# Mutating a minibinder against the UPF0102 protein HKL96_03435

Our target was the UPF0102 protein HKL96_03435 from Phycisphaerae, and the sequence here may be just one domain of it.

Target sequence: MQWKKNSTPAARLGRRGERLAAKHLRRHVGIKILARNVRCPGGEIDLIGLHHEDLVFIEVRTRSSEDFGPPELTIGHNKQRFLRRSARWFIARRRLERLTPRFDVVAIVWPPGQRPVVRHHVSVFAIRN

The site combined a stretch of helix with an exposed strand, and we came to it with an 87-residue minibinder.

Starting design: MLKEIRFPGGTSDPAVTREVADQAEAIAPEIAPEDREEFLALIRDLRAVVDSGDADKIRRLKYRIFVFAGTRLKGIKAVYEYPYYED

Computed backbone of the complex, before any changes:
Amino acid sequence: MQWKKNSTPAARLGRRGERLAAKHLRRHVGIKILARNVRCPGGEIDLIGLHHEDLVFIEVRTRSSEDFGPPELTIGHNKQRFLRRSARWFIARRRLERLTPRFDVVAIVWPPGQRPVVRHHVSVFAIRN
Amino acid sequence: MLKEIRFPGGTSDPAVTREVADQAEAIAPEIAPEDREEFLALIRDLRAVVDSGDADKIRRLKYRIFVFAGTRLKGIKAVYEYPYYED
Repeated sequence: MQWKKNSTPAARLGRRGERLAAKHLRRHVGIKILARNVRCPGGEIDLIGLHHEDLVFIEVRTRSSEDFGPPELTIGHNKQRFLRRSARWFIARRRLERLTPRFDVVAIVWPPGQRPVVRHHVSVFAIRN
Repeated sequence: MLKEIRFPGGTSDPAVTREVADQAEAIAPEIAPEDREEFLALIRDLRAVVDSGDADKIRRLKYRIFVFAGTRLKGIKAVYEYPYYED
């Protein structure tokens, strides 16, 4: 495991969260997961999926507490710029221009020893700003 | 100000499902005309199975409605919440 050289609790929770998000999207939404942890110039995309005509770029956030859940999924301007650039790069490289890019967030609250709650937020910002 | 529409997952209770259909239908006028007929058809399909006891079909239709609304509406935040602590 390339990324598992120190198995911290936070890193382990993040990996579990990404696995659950992929399973959730596949089972309940019907999204085909095309790629996971995609390396792009300037960073990494958690999940990329296909949903009908939409190419979905998915950010997964996992927390261990219910402190009002995710901070309502505000993605900062720099992260949005990265995700837009990365989406364009991925589309061009894979020749997926026929698909409509979409940016989703999956927020997971997973307290220790408890079952998770998954919140799926669709189309949180557009590719063009 | 953003409006938030929440879709409760993890239940197929007929009363809750009808409420979802009602909320979705109320926002149909805000959807572009070319997509509105498809959206209303999904709502009609959901209503047709509300009392069927087919939890999986109800869940899938609710998710389709949720995604449709979230991708076609600006200024509205749609969220689908699924509590995995059931069963």

On the target, the helical part carried L20, H24, H28 and V29, and the strand ran from V117 to V122. The binder laid its second strand alongside that one and rested its third helix next to it.

All the structures were computed, and every effect came from comparing predicted interfaces, with nothing measured. Each variant was built on the best design so far, which I will call the current lead.

## F66W

Introduced into the binder, F66W lowered the predicted affinity. F66, on the third helix, had packed against the target's H120 and V122. With tryptophan, the model could not place the binder reliably, perhaps because the larger ring did not fit. We kept the starting design.

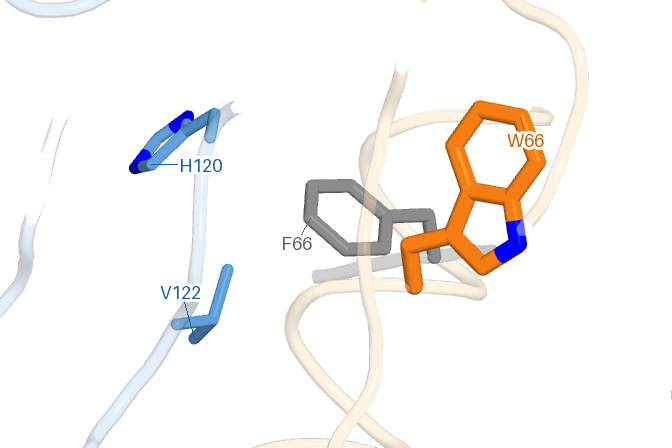
F66W beside target H120 and V122, with the old side chain gray, the new one orange and target residues blue. Each close-up shows one of several predicted models, with close polar atoms joined by dashes; the discussion ignores those that don't recur across predictions.

## Y85A

The Y85A variant was predicted to bind better than the current lead. This tyrosine, in the binder's tail, had lain against target R115 and V117, whereas alanine only brushed R115. Lost packing hardly explains a gain, though the ring may have been awkward to accommodate. Y85A was carried forward.

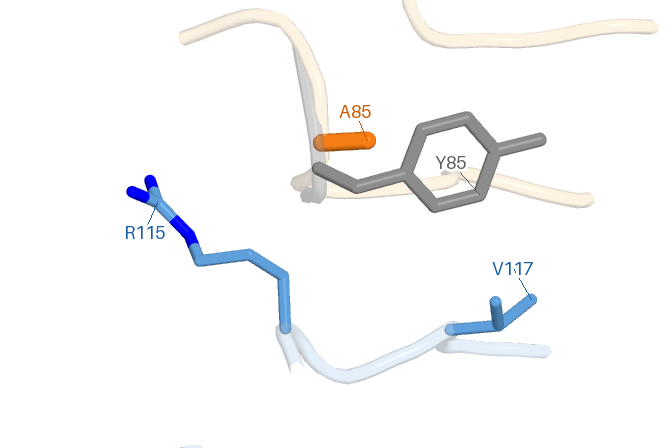
Y85A with target R115 and V117.

## A78L

The A78L variant gained predicted affinity and became the current lead. In the binder's second strand, alanine and leucine alike only grazed target H120, H121 and V122. The benefit may therefore have been indirect, with leucine steadying the binder's own fold.

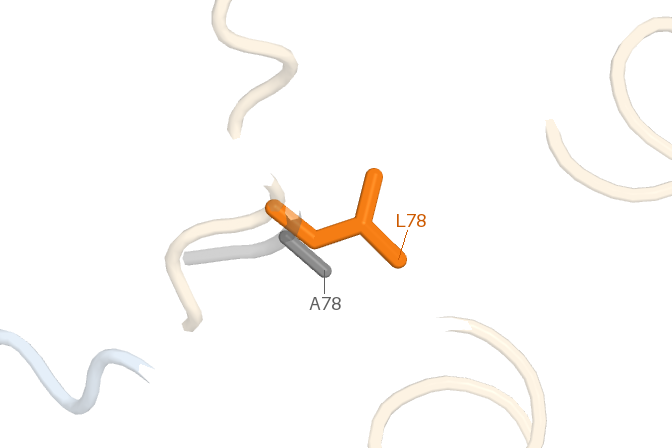
A78L, with no target residue near enough to be drawn.

## F66D

F66D severely compromised the modelled affinity. The ring that had covered target H120 and V122 gave way to a short, charged side chain, and no dependable binding pose emerged. Burying a carboxylate against valine would probably be costly.

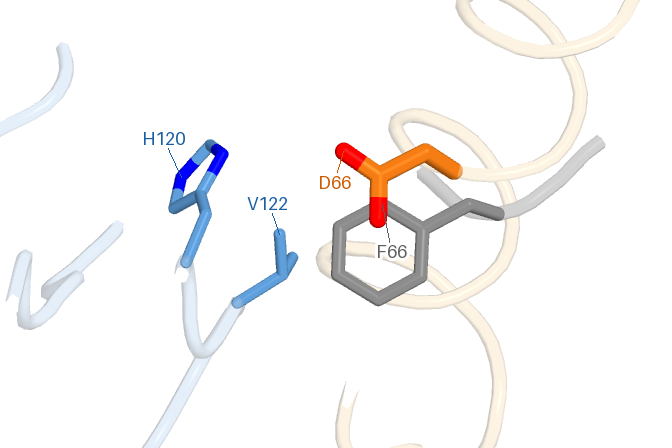
F66D laid onto the earlier design's pose, with target H120 and V122.

## F66V

The F66V variant was also expected to bind far worse than the current lead. Valine kept the position hydrophobic, but it lost target H120 and scarcely reached V122. Taken together, these substitutions suggested that phenylalanine's size and shape mattered along with its nonpolar character.

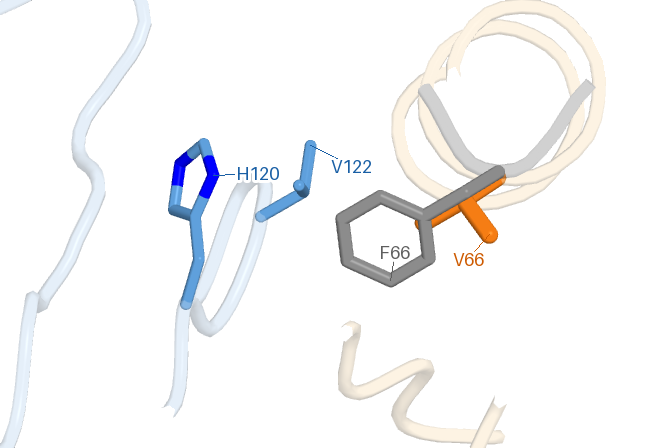
F66V with target H120 and V122.

## R6K

The R6K variant kept about the same predicted affinity. R6, on the binder's first strand, had put a positive charge near target R119. Lysine, also positive, made no lasting contact with the target. Any repulsion relieved was apparently minor, and the current lead stayed as it was.

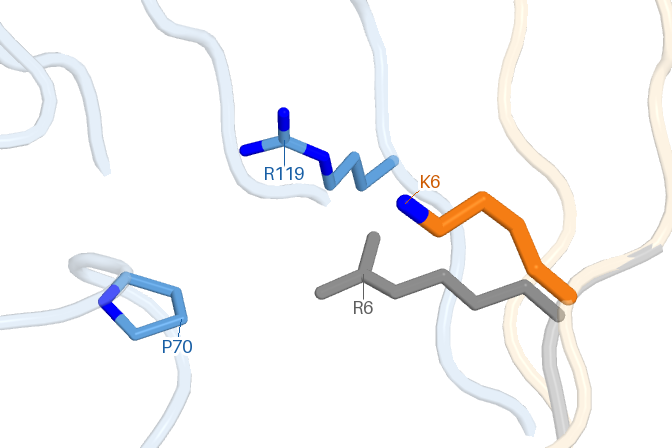
R6K with target P70 and R119.

## L78Y

With L78Y, the computed affinity fell sharply. Like leucine, tyrosine made only glancing contact with target H120, H121 and V122, so the contacts did not explain the fall. Possibly the ring sat poorly within the binder itself.

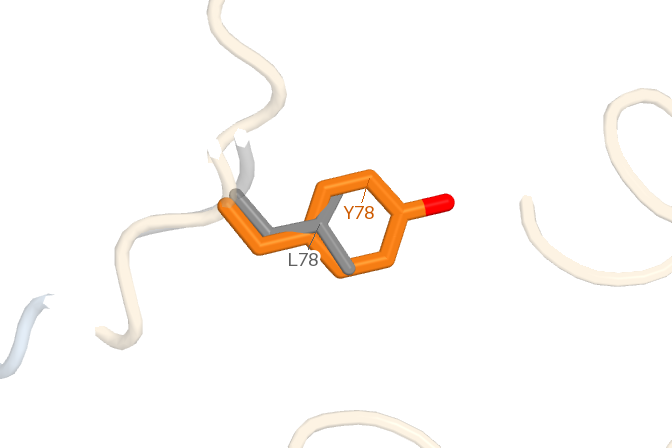
L78Y, with no target residue within drawing range.

## Y84F

Y84F gave a far weaker predicted binder than the current lead. Y84, just past the binder's second strand, had packed on target L20, P116 and V118, with a hydrogen bond to H24 and a backbone bond to P116. Phenylalanine merely skimmed R115 and P116.

New contacts elsewhere, including a salt bridge from binder E86 to target R115, did not make up for it. The tyrosine hydroxyl seemed to anchor the ring in place.

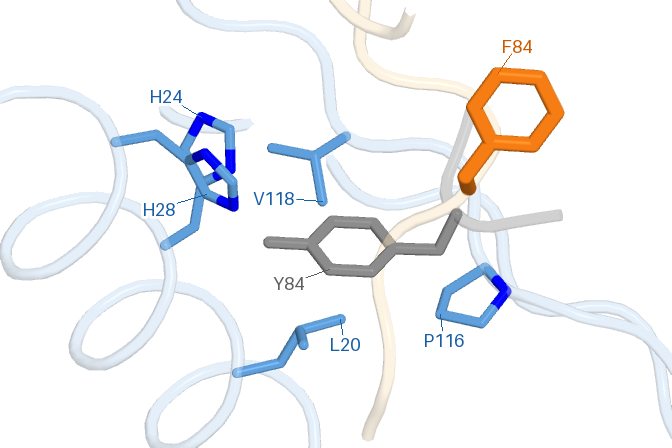
Y84F with target L20, H24, H28, P116 and V118.

## L78F

The L78F variant lost much of its predicted affinity. F78 gained a backbone hydrogen bond to target V122, but the binder's helix paid a price: Y63 let go of target H24 and H28, and V67 of target H51. Both aromatics had now fared badly here, suggesting room for leucine but not for a rigid ring.

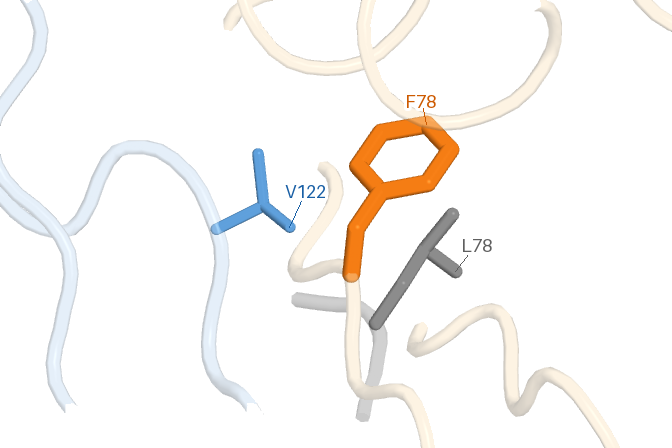
L78F with target V122.

## Y80E

Y80E reduced the modelled affinity. The backbone hydrogen bond from this strand position to target H120 survived, but binder Y63 lost its hydrogen bonds to target H24 and H120 and its packing on H28. Contacts appeared elsewhere, such as binder R60 on target H52. The ring at 80 may have been supporting the helix from within.

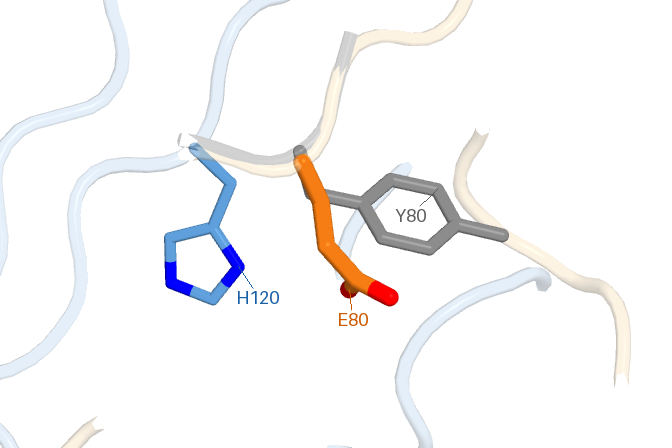
Y80E with target H120.

## E81D

The E81D variant was predicted to bind much more weakly than the current lead. Aspartate kept the salt bridge to target R119 but no longer packed on V117, and binder V79 lost its packing on R119. Charge alone was apparently not enough; glutamate's extra methylene seemed to matter too.

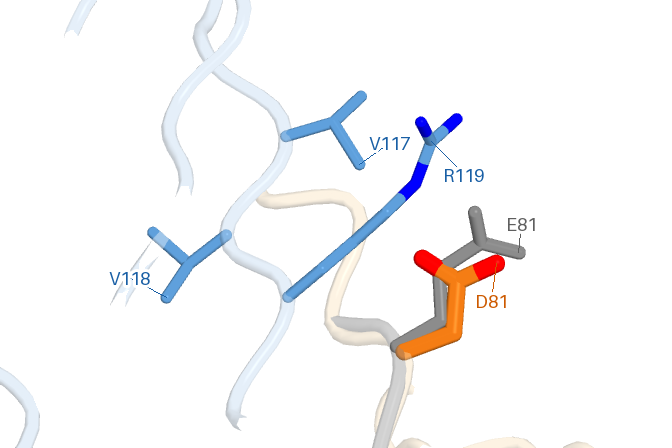
E81D with target V117, V118 and R119.

## R6N+P83L

The R6N+P83L variant suffered a large loss of predicted affinity. N6 dropped the like charge near target R119 and had no stable contact. At the end of the binder's second strand, L83 packed on target V117, which proline had hardly reached. These changes looked harmless, so they did not explain the loss, and neither mutation could be singled out.

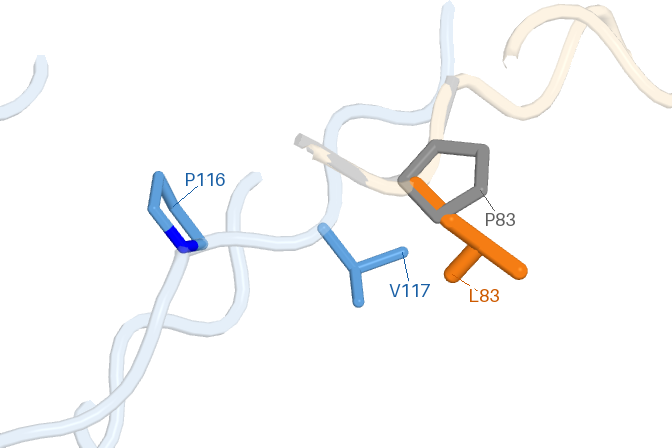
The P83L mutation of this pair, with target P116 and V117.

## P83A

On its own, P83A weakened the computed affinity. Alanine, like proline, stayed at the fringe of target P116 and V117, while binder R59 and K77 picked up target H28 and L73, respectively. The contacts offered no clear cause, although losing proline's backbone restraint may have contributed.

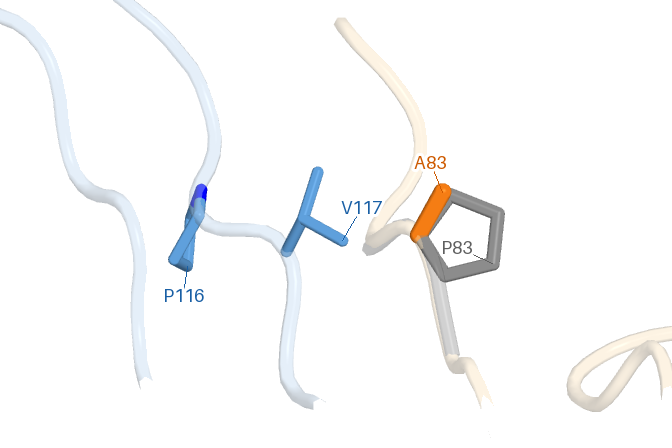
P83A with target P116 and V117.

## Y82R

Y82R was predicted to leave the binder far weaker than the current lead. Arginine reproduced the tyrosine's packing on target H24 and H28, its hydrogen bond to H28 and its backbone bond to V118. However, binder Y84 lost its hydrogen bond to H24. A flexible, charged chain was probably a poor substitute for a flat ring against these histidines.

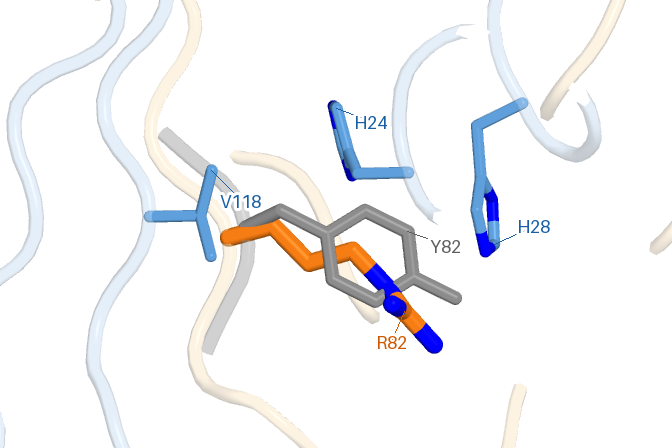
Y82R with target H24, H28 and V118.

## Y80S

The Y80S variant lost predicted affinity heavily, and its position on the target became uncertain. Y80 had bonded to target H120 through its backbone, which serine could in principle also do. As with glutamate, I would suspect the loss of the ring's structural support.

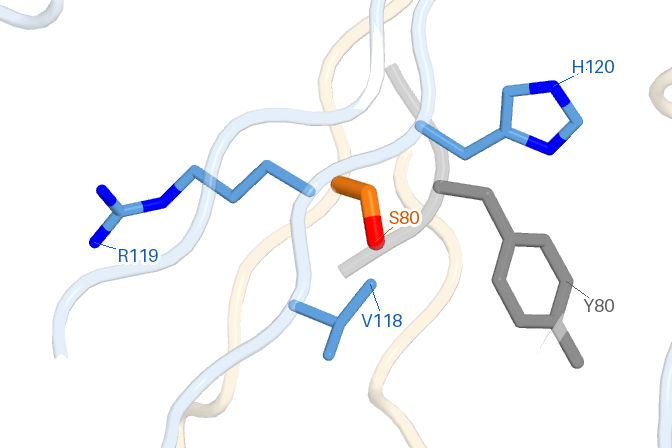
Y80S laid onto the earlier design's pose, with target V118, R119 and H120.

## E4T+Y63F

Together, E4T+Y63F lowered the expected affinity. T4 gave up a faint contact with target L73. On the binder's helix, Y63 had hydrogen-bonded to target H24 and H120; F63 could not, and its packing moved from H28 toward I31 and H51, while keeping V29 and H120.

Binder F66, Y82 and Y84 also lost contacts with target histidines. The missing hydroxyl was a plausible cause, but this pair could not isolate it.

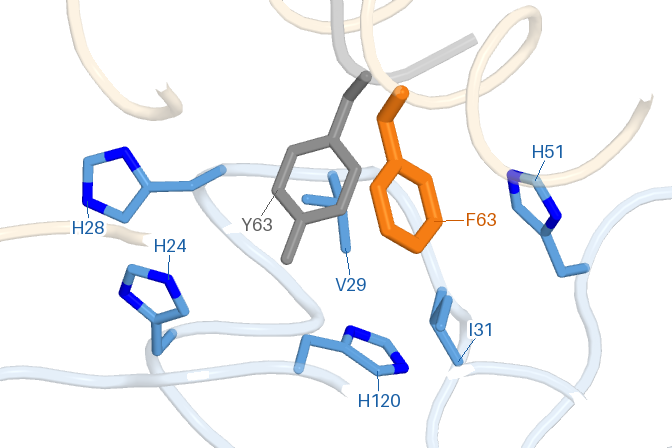
The Y63F mutation of this pair, with target H24, H28, V29, I31, H51 and H120.

## R6T+Y84F

The R6T+Y84F variant was a worse predicted binder than the current lead. F84 held the backbone bond to target P116 but lost the packing and the hydrogen bond to H24. T6 removed the positive charge near target R119, and salt bridges formed from binder E4 to R119 and from binder E86 to target R115. These may have softened the loss compared with Y84F alone.

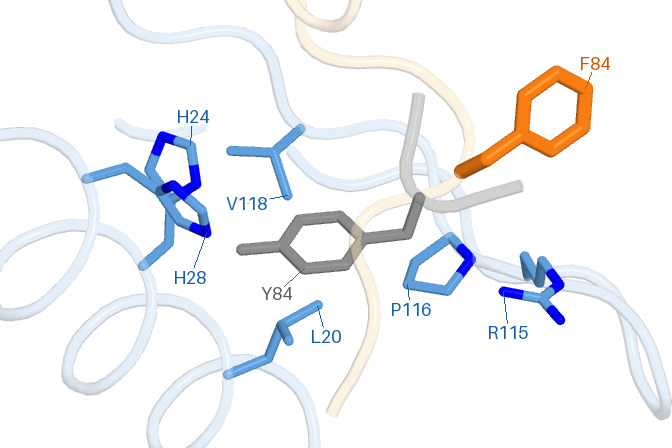
The Y84F mutation of this pair, with target L20, H24, H28, R115, P116 and V118.

## Y80F+P83N

The Y80F+P83N variant gained greatly in predicted affinity and became the current lead. F80 kept both an aromatic ring and the backbone bond to target H120. N83 packed on target V117, and binder Y84 traded packing on target L20 for R115.

Leucine at 83 had also reached V117, in a variant that fared badly, so that contact was an incomplete explanation. Neither mutation was tested alone, and the credit belonged to the pair.

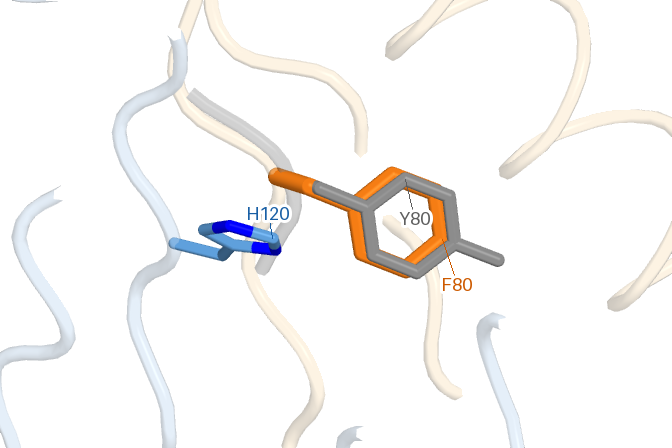
The Y80F mutation of this pair, with target H120.

## K77M

K77M cut the modelled affinity steeply and was not kept. On the binder's second strand, methionine packed against target L73, which lysine had only grazed. Binder R59 gained target H28, while binder Y84 lost target R115. The new hydrophobic contact may have shifted the binder, but the cause remained unclear.

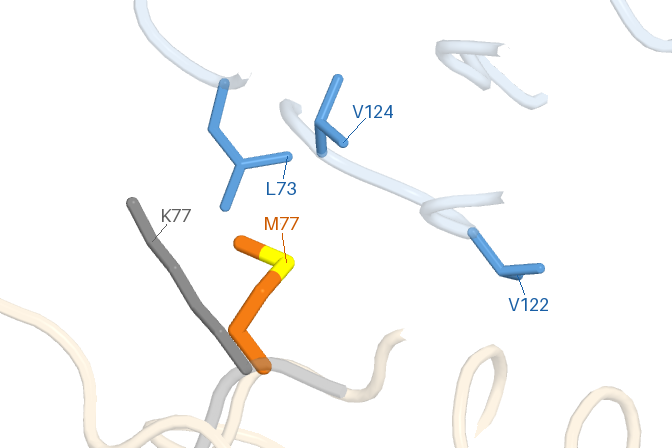
K77M with target L73, V122 and V124.

## What this target asks of a binder

The best design carried A78L, Y80F, P83N and Y85A. It was predicted to bind far better than the starting design, with a confidently modelled interface.

Final design: MLKEIRFPGGTSDPAVTREVADQAEAIAPEIAPEDREEFLALIRDLRAVVDSGDADKIRRLKYRIFVFAGTRLKGIKLVFEYNYAED

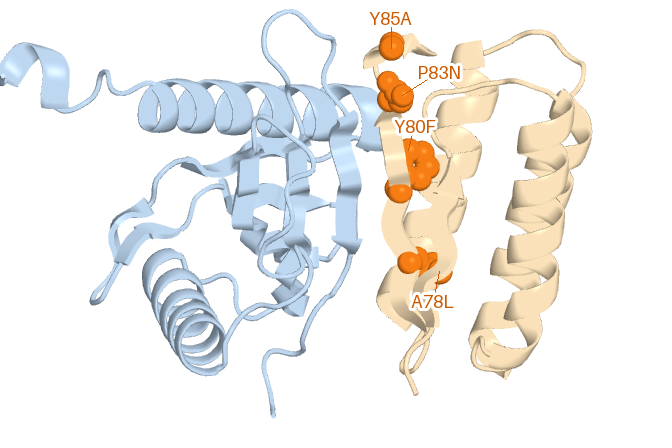
The final complex, with the target pale blue, the binder pale orange and side chains that differ from the start as orange spheres.

The predictions favored a binder that paired backbones with the target's edge, joining binder positions 80, 82 and 84 to target H120, V118 and P116. They favored tyrosines against the target's histidines: at 82, at 84, where the hydroxyl appeared important, and less certainly at 63. Binder position 66 preferred phenylalanine over target H120 and V122, and 81 preferred glutamate, long enough to cover target V117 while pairing with R119. Binder V67, T71 and V79 added packing but were never varied.

Around that core, the predictions favored leucine at 78, alanine at 85, lysine at 77, and phenylalanine at 80 together with asparagine at 83. They argued against resizing or charging position 66, putting a ring at 78, replacing the ring at 80 or 82 with a polar chain, or shortening 81. An added contact was no guarantee of better predicted binding, especially when the tyrosines lost their hold on the target's histidines.